A tryptophan on one of the target's strands is the landmark of this site, which also takes in proline-rich loops and a helix bearing glutamates. The target is an Immunity protein 35 domain-containing protein from Streptomycetaceae, and the binder is a 64-residue minibinder that meets it with two helices.

Target sequence: MITQEQALAKAQAWLNEGAPEGAGREVRFREFDLGWVVWAAPAPLEVDPVTGQVRPPADLGDSTGVVDRGTGELSTWPSIPIEAVIAEYQERQAGR

Starting binder: SNPYNEPFDSMLVVLKFLLGQLEKGNTKYIPKIRKILAKHYPAYKKYGLKDHIKVSEKIMKYIN

This is the structural model for those sequences.
């Protein structure tokens, strides 16, 4: 069984893996009975002031994560509503 | 924009950006678009995310 502090540290490492120093994104989370749903704070789109072109989002293809309270394992999930991630995770753990 | 947006809201912004690039004739993101749609589009359909589905299907028309 792991603590919230440990879960958030794991989420931080996962979400910001390979990020340059100072370029990491803030970890957001939601606790539920089996653990924590984790994701990165959204990055805004930027416009190149010279060309007028919209720059690509820094985080194309973001994922949602779940850190299990009992095992500490992190699993990845599609970017669907958090309530749907929670429900799907609970269903899979129950074996249904 | 809401700074506390959930991941599905952030992904809609990404999808609209990618559609906009295709509309301008920029094909540079097509390999990444294929990966994004493979990962997320089945879930959008499963959970009835109408806006995500609509934008994703427009993207699909551009990339076959």
């Amino acid at each position: 069984m792991i603590t919230q502090e440990q879960a958030l540290a794991k989420a931080q490492a996962w979400l910001n893996e390979g990020a340059p120093e100072g370029a990491g994104r803030e970890v957001r989370f939601r606790e539920f009975d089996l653990g924590w749903v984790v994701w990165a704070a959204p990055a805004p789109l930027e416009v190149d002031p010279v060309t007028g072109q919209v720059r690509p989002p820094a985080d194309l293809g973001d994922s949602t994560g779940v850190v299990d309270r009992g095992t500490g394992e992190l699993s990845t999930w599609p970017s669907i509503p958090i309530e749907a991630v929670i429900a799907e995770y609970q269903e899979r753990q129950a074996g249904r | 924009s809401n700074p506390y947006n959930e991941p599905f809201d952030s992904m809609l912004v990404v999808l609209k950006f990618l559609l906009g690039q295709l509309e301008k004739g920029n094909t540079k993101y097509i390999p990444k678009i294929r990966k994004i749609l493979a990962k997320h589009y089945p879930a959008y359909k499963k959970y009835g995310l109408k806006d995500h589905i609509k934008v994703s299907e427009k993207i699909m028309k551009y990339i076959n």

All structures and binding changes here come from computation, not experiment. Each trial mutates the binder and is compared with the reference, meaning the best design so far.

Trial 1 changes lysine 39 to methionine and tyrosine 47 to histidine, both in helix 2. The lysine hydrogen-bonds to target Ser63, while the tyrosine touches target Ile80 and Ala84 and hydrogen-bonds to Glu88. The pair seems to enhance predicted affinity greatly and becomes the reference. Methionine lies across target Thr76, Trp77 and Pro78, and histidine keeps the Glu88 bond. Covering that largely nonpolar patch may explain the gain, though neither mutation is isolated.

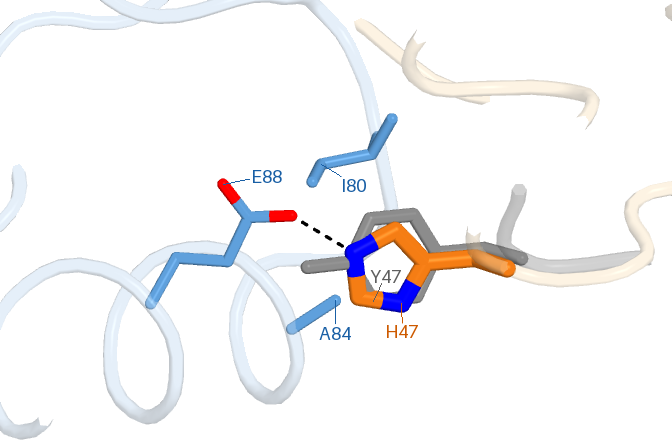
Tyrosine 47 to histidine near target Ile80, Ala84 and Glu88, with the old side chain gray, the new one orange and target residues blue. Dashes in these pictures mark polar contacts in a single prediction; the description keeps to bonds found in a majority of the models.

Trial 2 changes glutamate 6 to tryptophan, proline 7 to glycine and valine 13 to tyrosine in helix 1. On the target, the glutamate touches Ile82, the proline meets Trp39 and Ser79, and the valine grazes Leu45. The model expects binding to fall sharply. Tryptophan reaches target Pro42 and tyrosine meets Leu45, but glycine loses Trp39, and binder Asn5 loses its hydrogen bonds to the target. Flexible glycine may loosen the start of the helix.

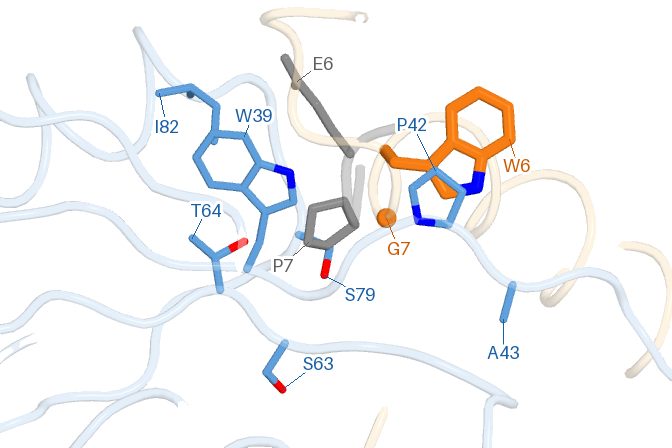
Glutamate 6 to tryptophan and proline 7 to glycine, near target Trp39, Pro42 and Ile82.

Trial 3 changes only proline 7 to tryptophan, replacing the ring that rests against target Trp39 and Ser79. Here, predicted binding gets much worse. Tryptophan touches target Trp39, Pro42 and Asp59 and bonds to the Ala40 backbone, but binder Asn5 again loses its hydrogen bonds. The bulky ring probably displaces its neighbors.

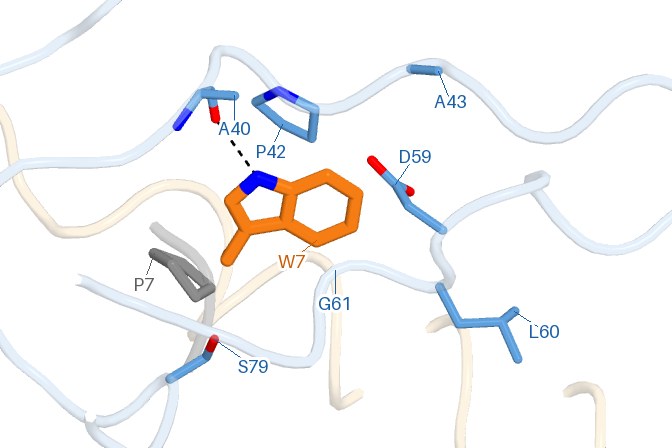
Proline 7 to tryptophan, near target Ala40, Pro42 and Asp59.

Trial 4 changes lysine 32 to glutamate, where helix 2 leans on target Leu60. The charge reversal seems to leave computed affinity intact, and the reference stays. Glutamate touches Leu60 too, suggesting that the sign of the charge matters little.

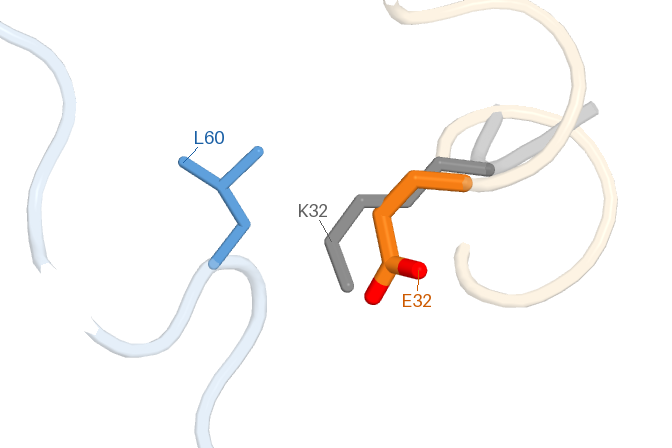
Lysine 32 to glutamate, beside target Leu60.

Trial 5 changes lysine 32 to methionine at that same contact with target Leu60. The model expects binding to fall. Methionine moves to target Pro56 and Pro57, while binder Tyr29 and Ile36 lose target Leu60 and Gly61, respectively. A nonpolar side chain here may shift how the helix sits on this loop.

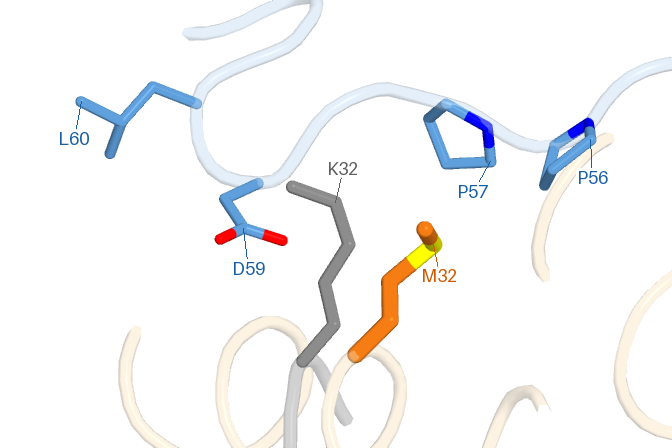
Lysine 32 to methionine, near target Pro56, Pro57 and Leu60.

Trial 6 changes glutamate 6 to aspartate and histidine 40 to tyrosine. The glutamate touches target Ile82, close to the like charge of Glu83. The histidine, in helix 2, sits against target Pro78 and Ser79 and hydrogen-bonds to the Ser79 backbone. With this pair, predicted binding gets much worse. No reliable pose emerges, so contacts cannot explain it. Tyrosine might be too long to keep the backbone bond, but the aspartate could also be responsible.

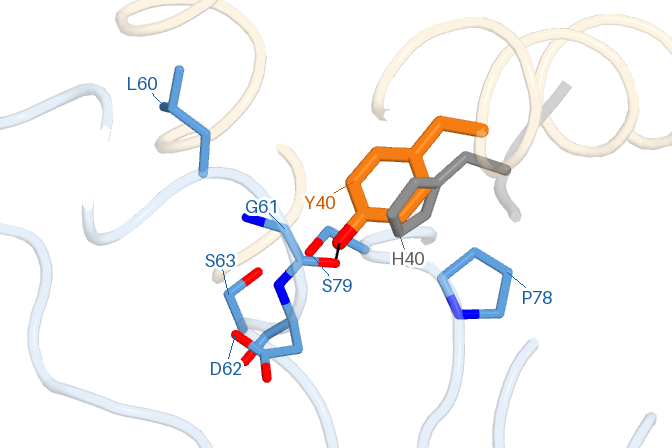
Histidine 40 to tyrosine, near target Ser63, Pro78 and Ser79.

Trial 7 changes proline 7 to threonine, phenylalanine 8 to tryptophan and methionine 11 to serine in helix 1. On the target, the proline touches Trp39 and Ser79, the phenylalanine Ile80 and Pro81, and the methionine Gly61. Together they seem to diminish predicted affinity severely. The binder cannot be placed with confidence, so disruption of its nonpolar face is only a guess.

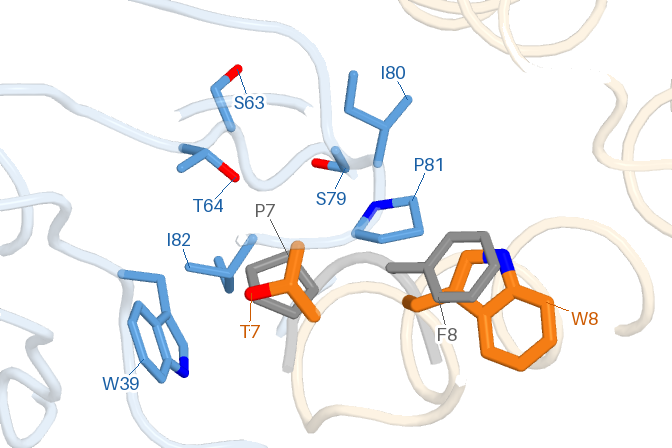
Proline 7 to threonine and phenylalanine 8 to tryptophan, near target Trp39, Ile80 and Pro81.

Trial 8 changes lysine 32 to isoleucine, methionine 39 to serine and histidine 47 to tyrosine. On the target, the lysine touches Leu60, the methionine covers Thr76 through Pro78, and the histidine meets Ile80 and Glu88. The model expects binding to drop. Isoleucine keeps Leu60 and tyrosine still bonds to Glu88, but serine only brushes Pro78. Uncovering that patch is a plausible cost, as is losing the same binder Tyr29 and Ile36 contacts as in trial 5.

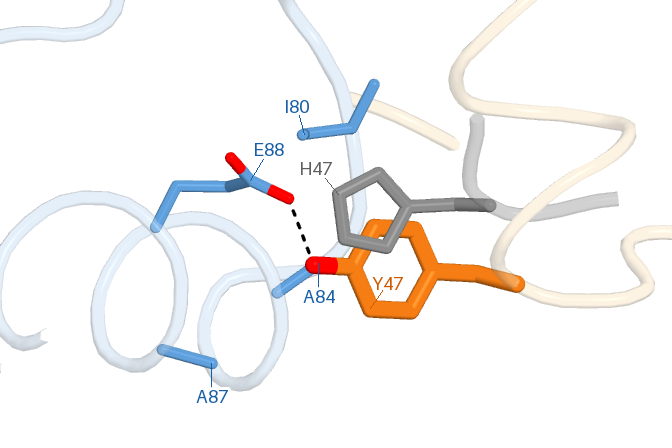
Histidine 47 to tyrosine, near target Ile80, Ala84 and Glu88.

Trial 9 changes phenylalanine 8 to alanine, phenylalanine 17 to tryptophan and methionine 39 to phenylalanine. On the target, the first touches Ile80 and Pro81, the second Pro56 and Pro57, and the third Thr76 through Pro78. With these three, predicted binding gets better, making this the reference. Alanine and the new phenylalanine keep their predecessors' partners, while tryptophan adds target Val54 and Arg55. A flat ring may suit the patch around target Trp77, but this trial cannot apportion credit.

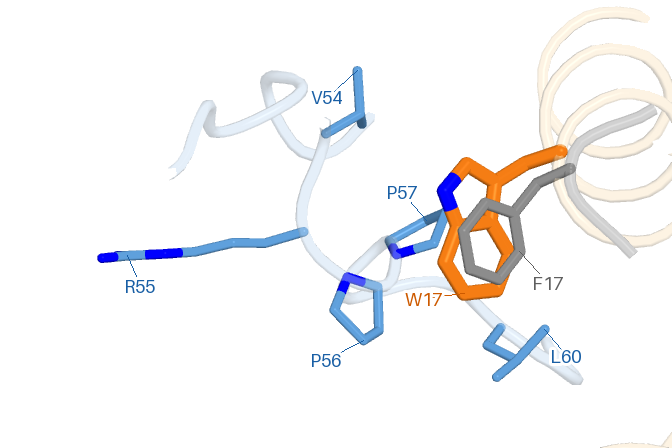
Phenylalanine 17 to tryptophan, near target Val54, Arg55, Pro56 and Pro57.

Trial 10 changes asparagine 2 to aspartate, proline 3 to glutamate and alanine 8 to phenylalanine. The first two make no lasting target contact, and the alanine touches target Ile80 and Pro81. The set seems to leave modelled affinity intact and is not kept. The new acids stay off the interface and phenylalanine meets the same partners, so its extra bulk apparently adds little.

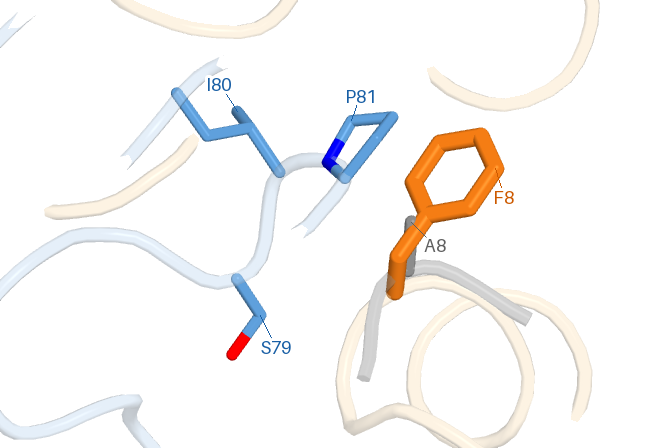
Alanine 8 to phenylalanine, near target Ser79, Ile80 and Pro81.

Trial 11 changes asparagine 2 to aspartate and histidine 47 to glutamine. The asparagine has no steady partner, while the histidine touches target Ile80, Ala84 and Glu88, hydrogen-bonding to the last. The model expects binding to hold, and the reference stays. Glutamine preserves the bond and most of the packing, suggesting that either polar side chain can serve.

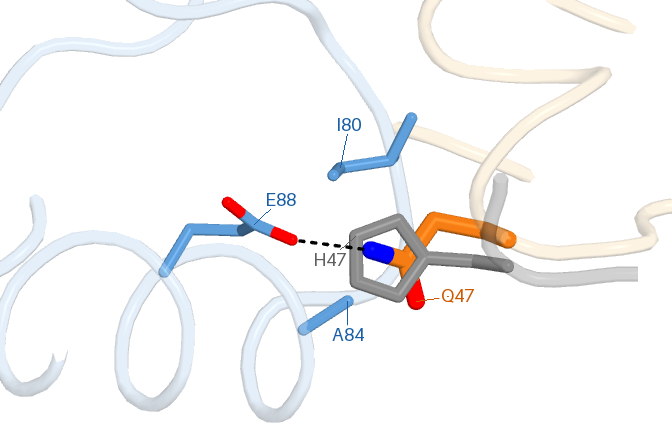
Histidine 47 to glutamine, near target Ile80, Ala84 and Glu88.

Trial 12 changes alanine 43 to threonine, where helix 2 faces target Pro78 and Ile80. In this case, computed binding gets worse. Threonine keeps both partners, but binder Ile36 loses target Gly61. The branched side chain may hold the helix away from a surface that alanine approaches closely.

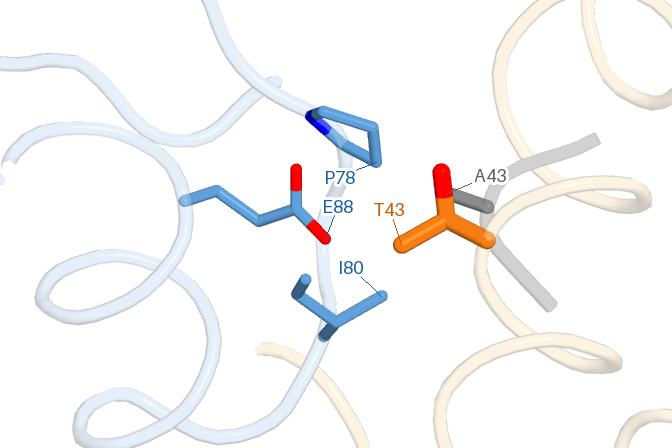
Alanine 43 to threonine, near target Pro78, Ile80 and Glu88.

Trial 13 changes alanine 8 to phenylalanine alone, at its contact with target Ile80 and Pro81. This seems to leave predicted affinity unchanged, so alanine stays. The ring adds target Ser79, while contacts elsewhere are both gained and lost, perhaps cancelling out. Position 8 is therefore unlikely to explain trial 9.

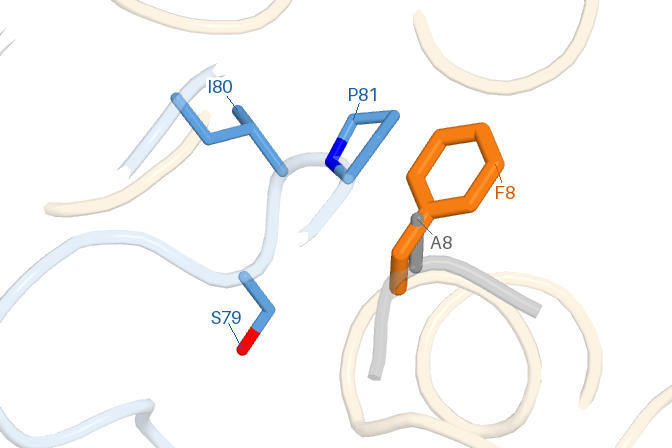
Alanine 8 to phenylalanine, beside target Ser79, Ile80 and Pro81.

Trial 14 changes asparagine 5 to methionine, early in helix 1, where the binder backbone hydrogen-bonds to target Trp39. The model expects binding to hold, and the mutation is not kept. Methionine rests against target Pro42 instead, apparently an even trade.

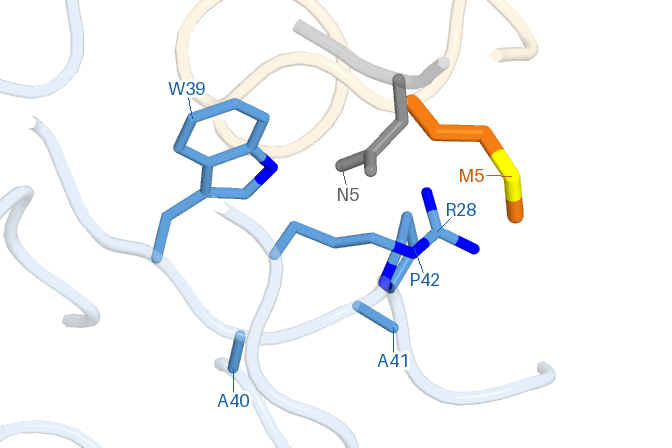
Asparagine 5 to methionine, near target Arg28, Trp39 and Pro42.

Trial 15 changes tyrosine 44 to phenylalanine, a helix 2 position touching target Ile80. Without the hydroxyl, predicted binding gets better, and this becomes the reference. The ring still meets Ile80, and binder His40 gains contact with target Ser63. A purely nonpolar ring probably suits the isoleucine, since a hydroxyl is costly to shield from water without a bonding partner.

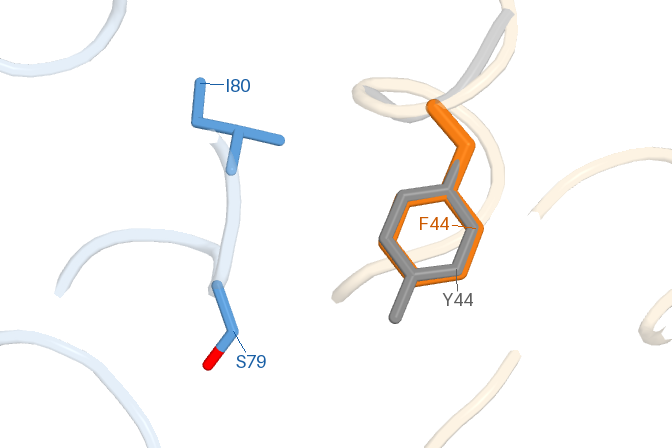
Tyrosine 44 to phenylalanine, near target Ser79 and Ile80.

Trial 16 changes phenylalanine 39 to tryptophan, over target Thr76, Trp77 and Pro78. The larger ring seems to diminish modelled affinity. It keeps those contacts and hydrogen-bonds to target Ser63, but binder His40 loses its own contact with that serine. The new bond may not repay the crowding.

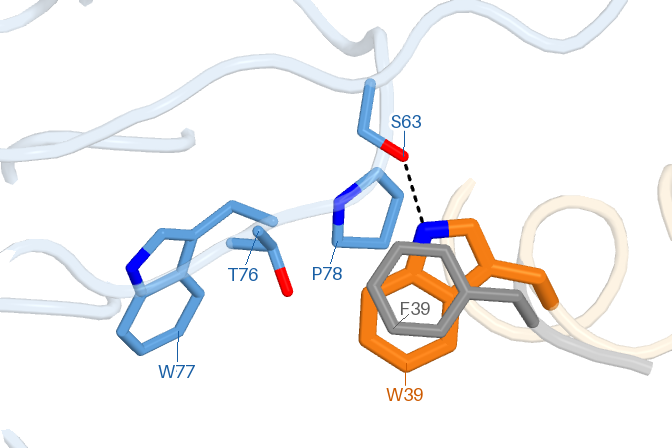
Phenylalanine 39 to tryptophan, near target Ser63, Thr76, Trp77 and Pro78.

Trial 17 changes asparagine 5 to serine, glutamate 6 to lysine and leucine 49 to glutamine. The asparagine's backbone bonds to target Trp39, the glutamate touches target Ile82, and the leucine, in a loop, covers target Ile80 and Pro81. The model expects binding to fall. Serine and lysine keep the old contacts, but glutamine loses Ile80. Reduced nonpolar cover is a likely cause, though the charge reversal could contribute.

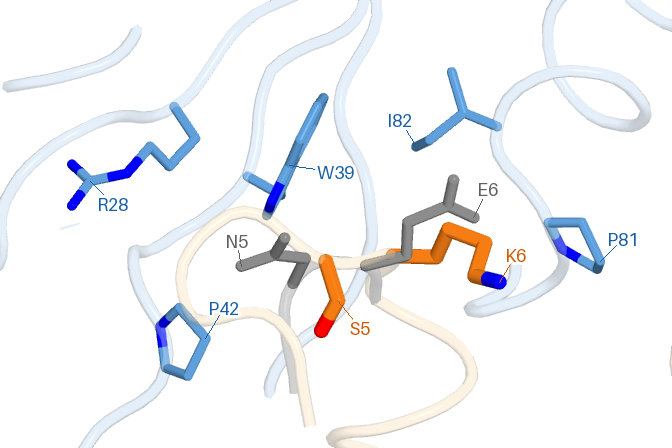
Asparagine 5 to serine and glutamate 6 to lysine, near target Arg28, Trp39 and Ile82.

Trial 18 changes tryptophan 17 to phenylalanine, a helix 1 position that touches target Pro56 and Pro57 in the current reference. With the smaller ring, predicted binding gets better, and the mutation is kept. Phenylalanine spans target Val54 through Pro57, while binder Tyr4 gains target Arg30, Trp39 and a backbone-to-backbone hydrogen bond with Ile82. The whole helix may settle more favorably, even though binder Asn5 and Glu6 give up contacts.

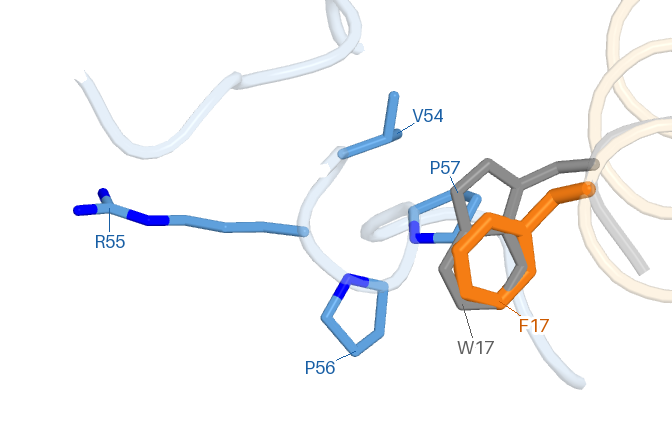
Tryptophan 17 to phenylalanine, near target Val54, Arg55, Pro56 and Pro57.

That design is the best overall, with a confidently modelled interface and far better predicted binding than the start. Its net mutations are phenylalanine 8 to alanine, lysine 39 to phenylalanine, tyrosine 44 to phenylalanine and tyrosine 47 to histidine.

Final binder: SNPYNEPADSMLVVLKFLLGQLEKGNTKYIPKIRKILAFHYPAFKKHGLKDHIKVSEKIMKYIN

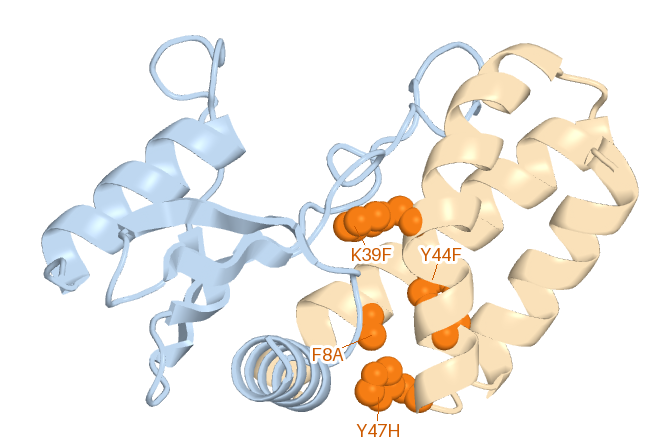
The final complex, with the target pale blue, the binder pale orange and side chains that differ from the start as orange spheres.

For this target, the predictions favor well-fitted nonpolar cover along its Thr76 to Pro81 stretch. On the binder, that means phenylalanine at 39 and 44, a small alanine at 43 and probably leucine at 49. Helix 1 does best with proline at 7 against target Trp39 and phenylalanine at 17 along the target's Val54 to Pro57 loop, while position 8 accepts alanine or phenylalanine. Polar contacts complete the modelled interface: binder His40 bonds to the target's Ser79 backbone, histidine or glutamine at 47 bonds to target Glu88, and binder Glu6 and Lys46 form salt bridges, the first with target Arg28 and the second with target Glu88 and Glu91.

The predictions disfavor tryptophan at binder positions 7, 17 and 39, threonine at 43, and methionine at 32, where either lysine or glutamate serves. Serine at 39, tyrosine at 40 and glutamine at 49 also look risky, although each appears only alongside other mutations.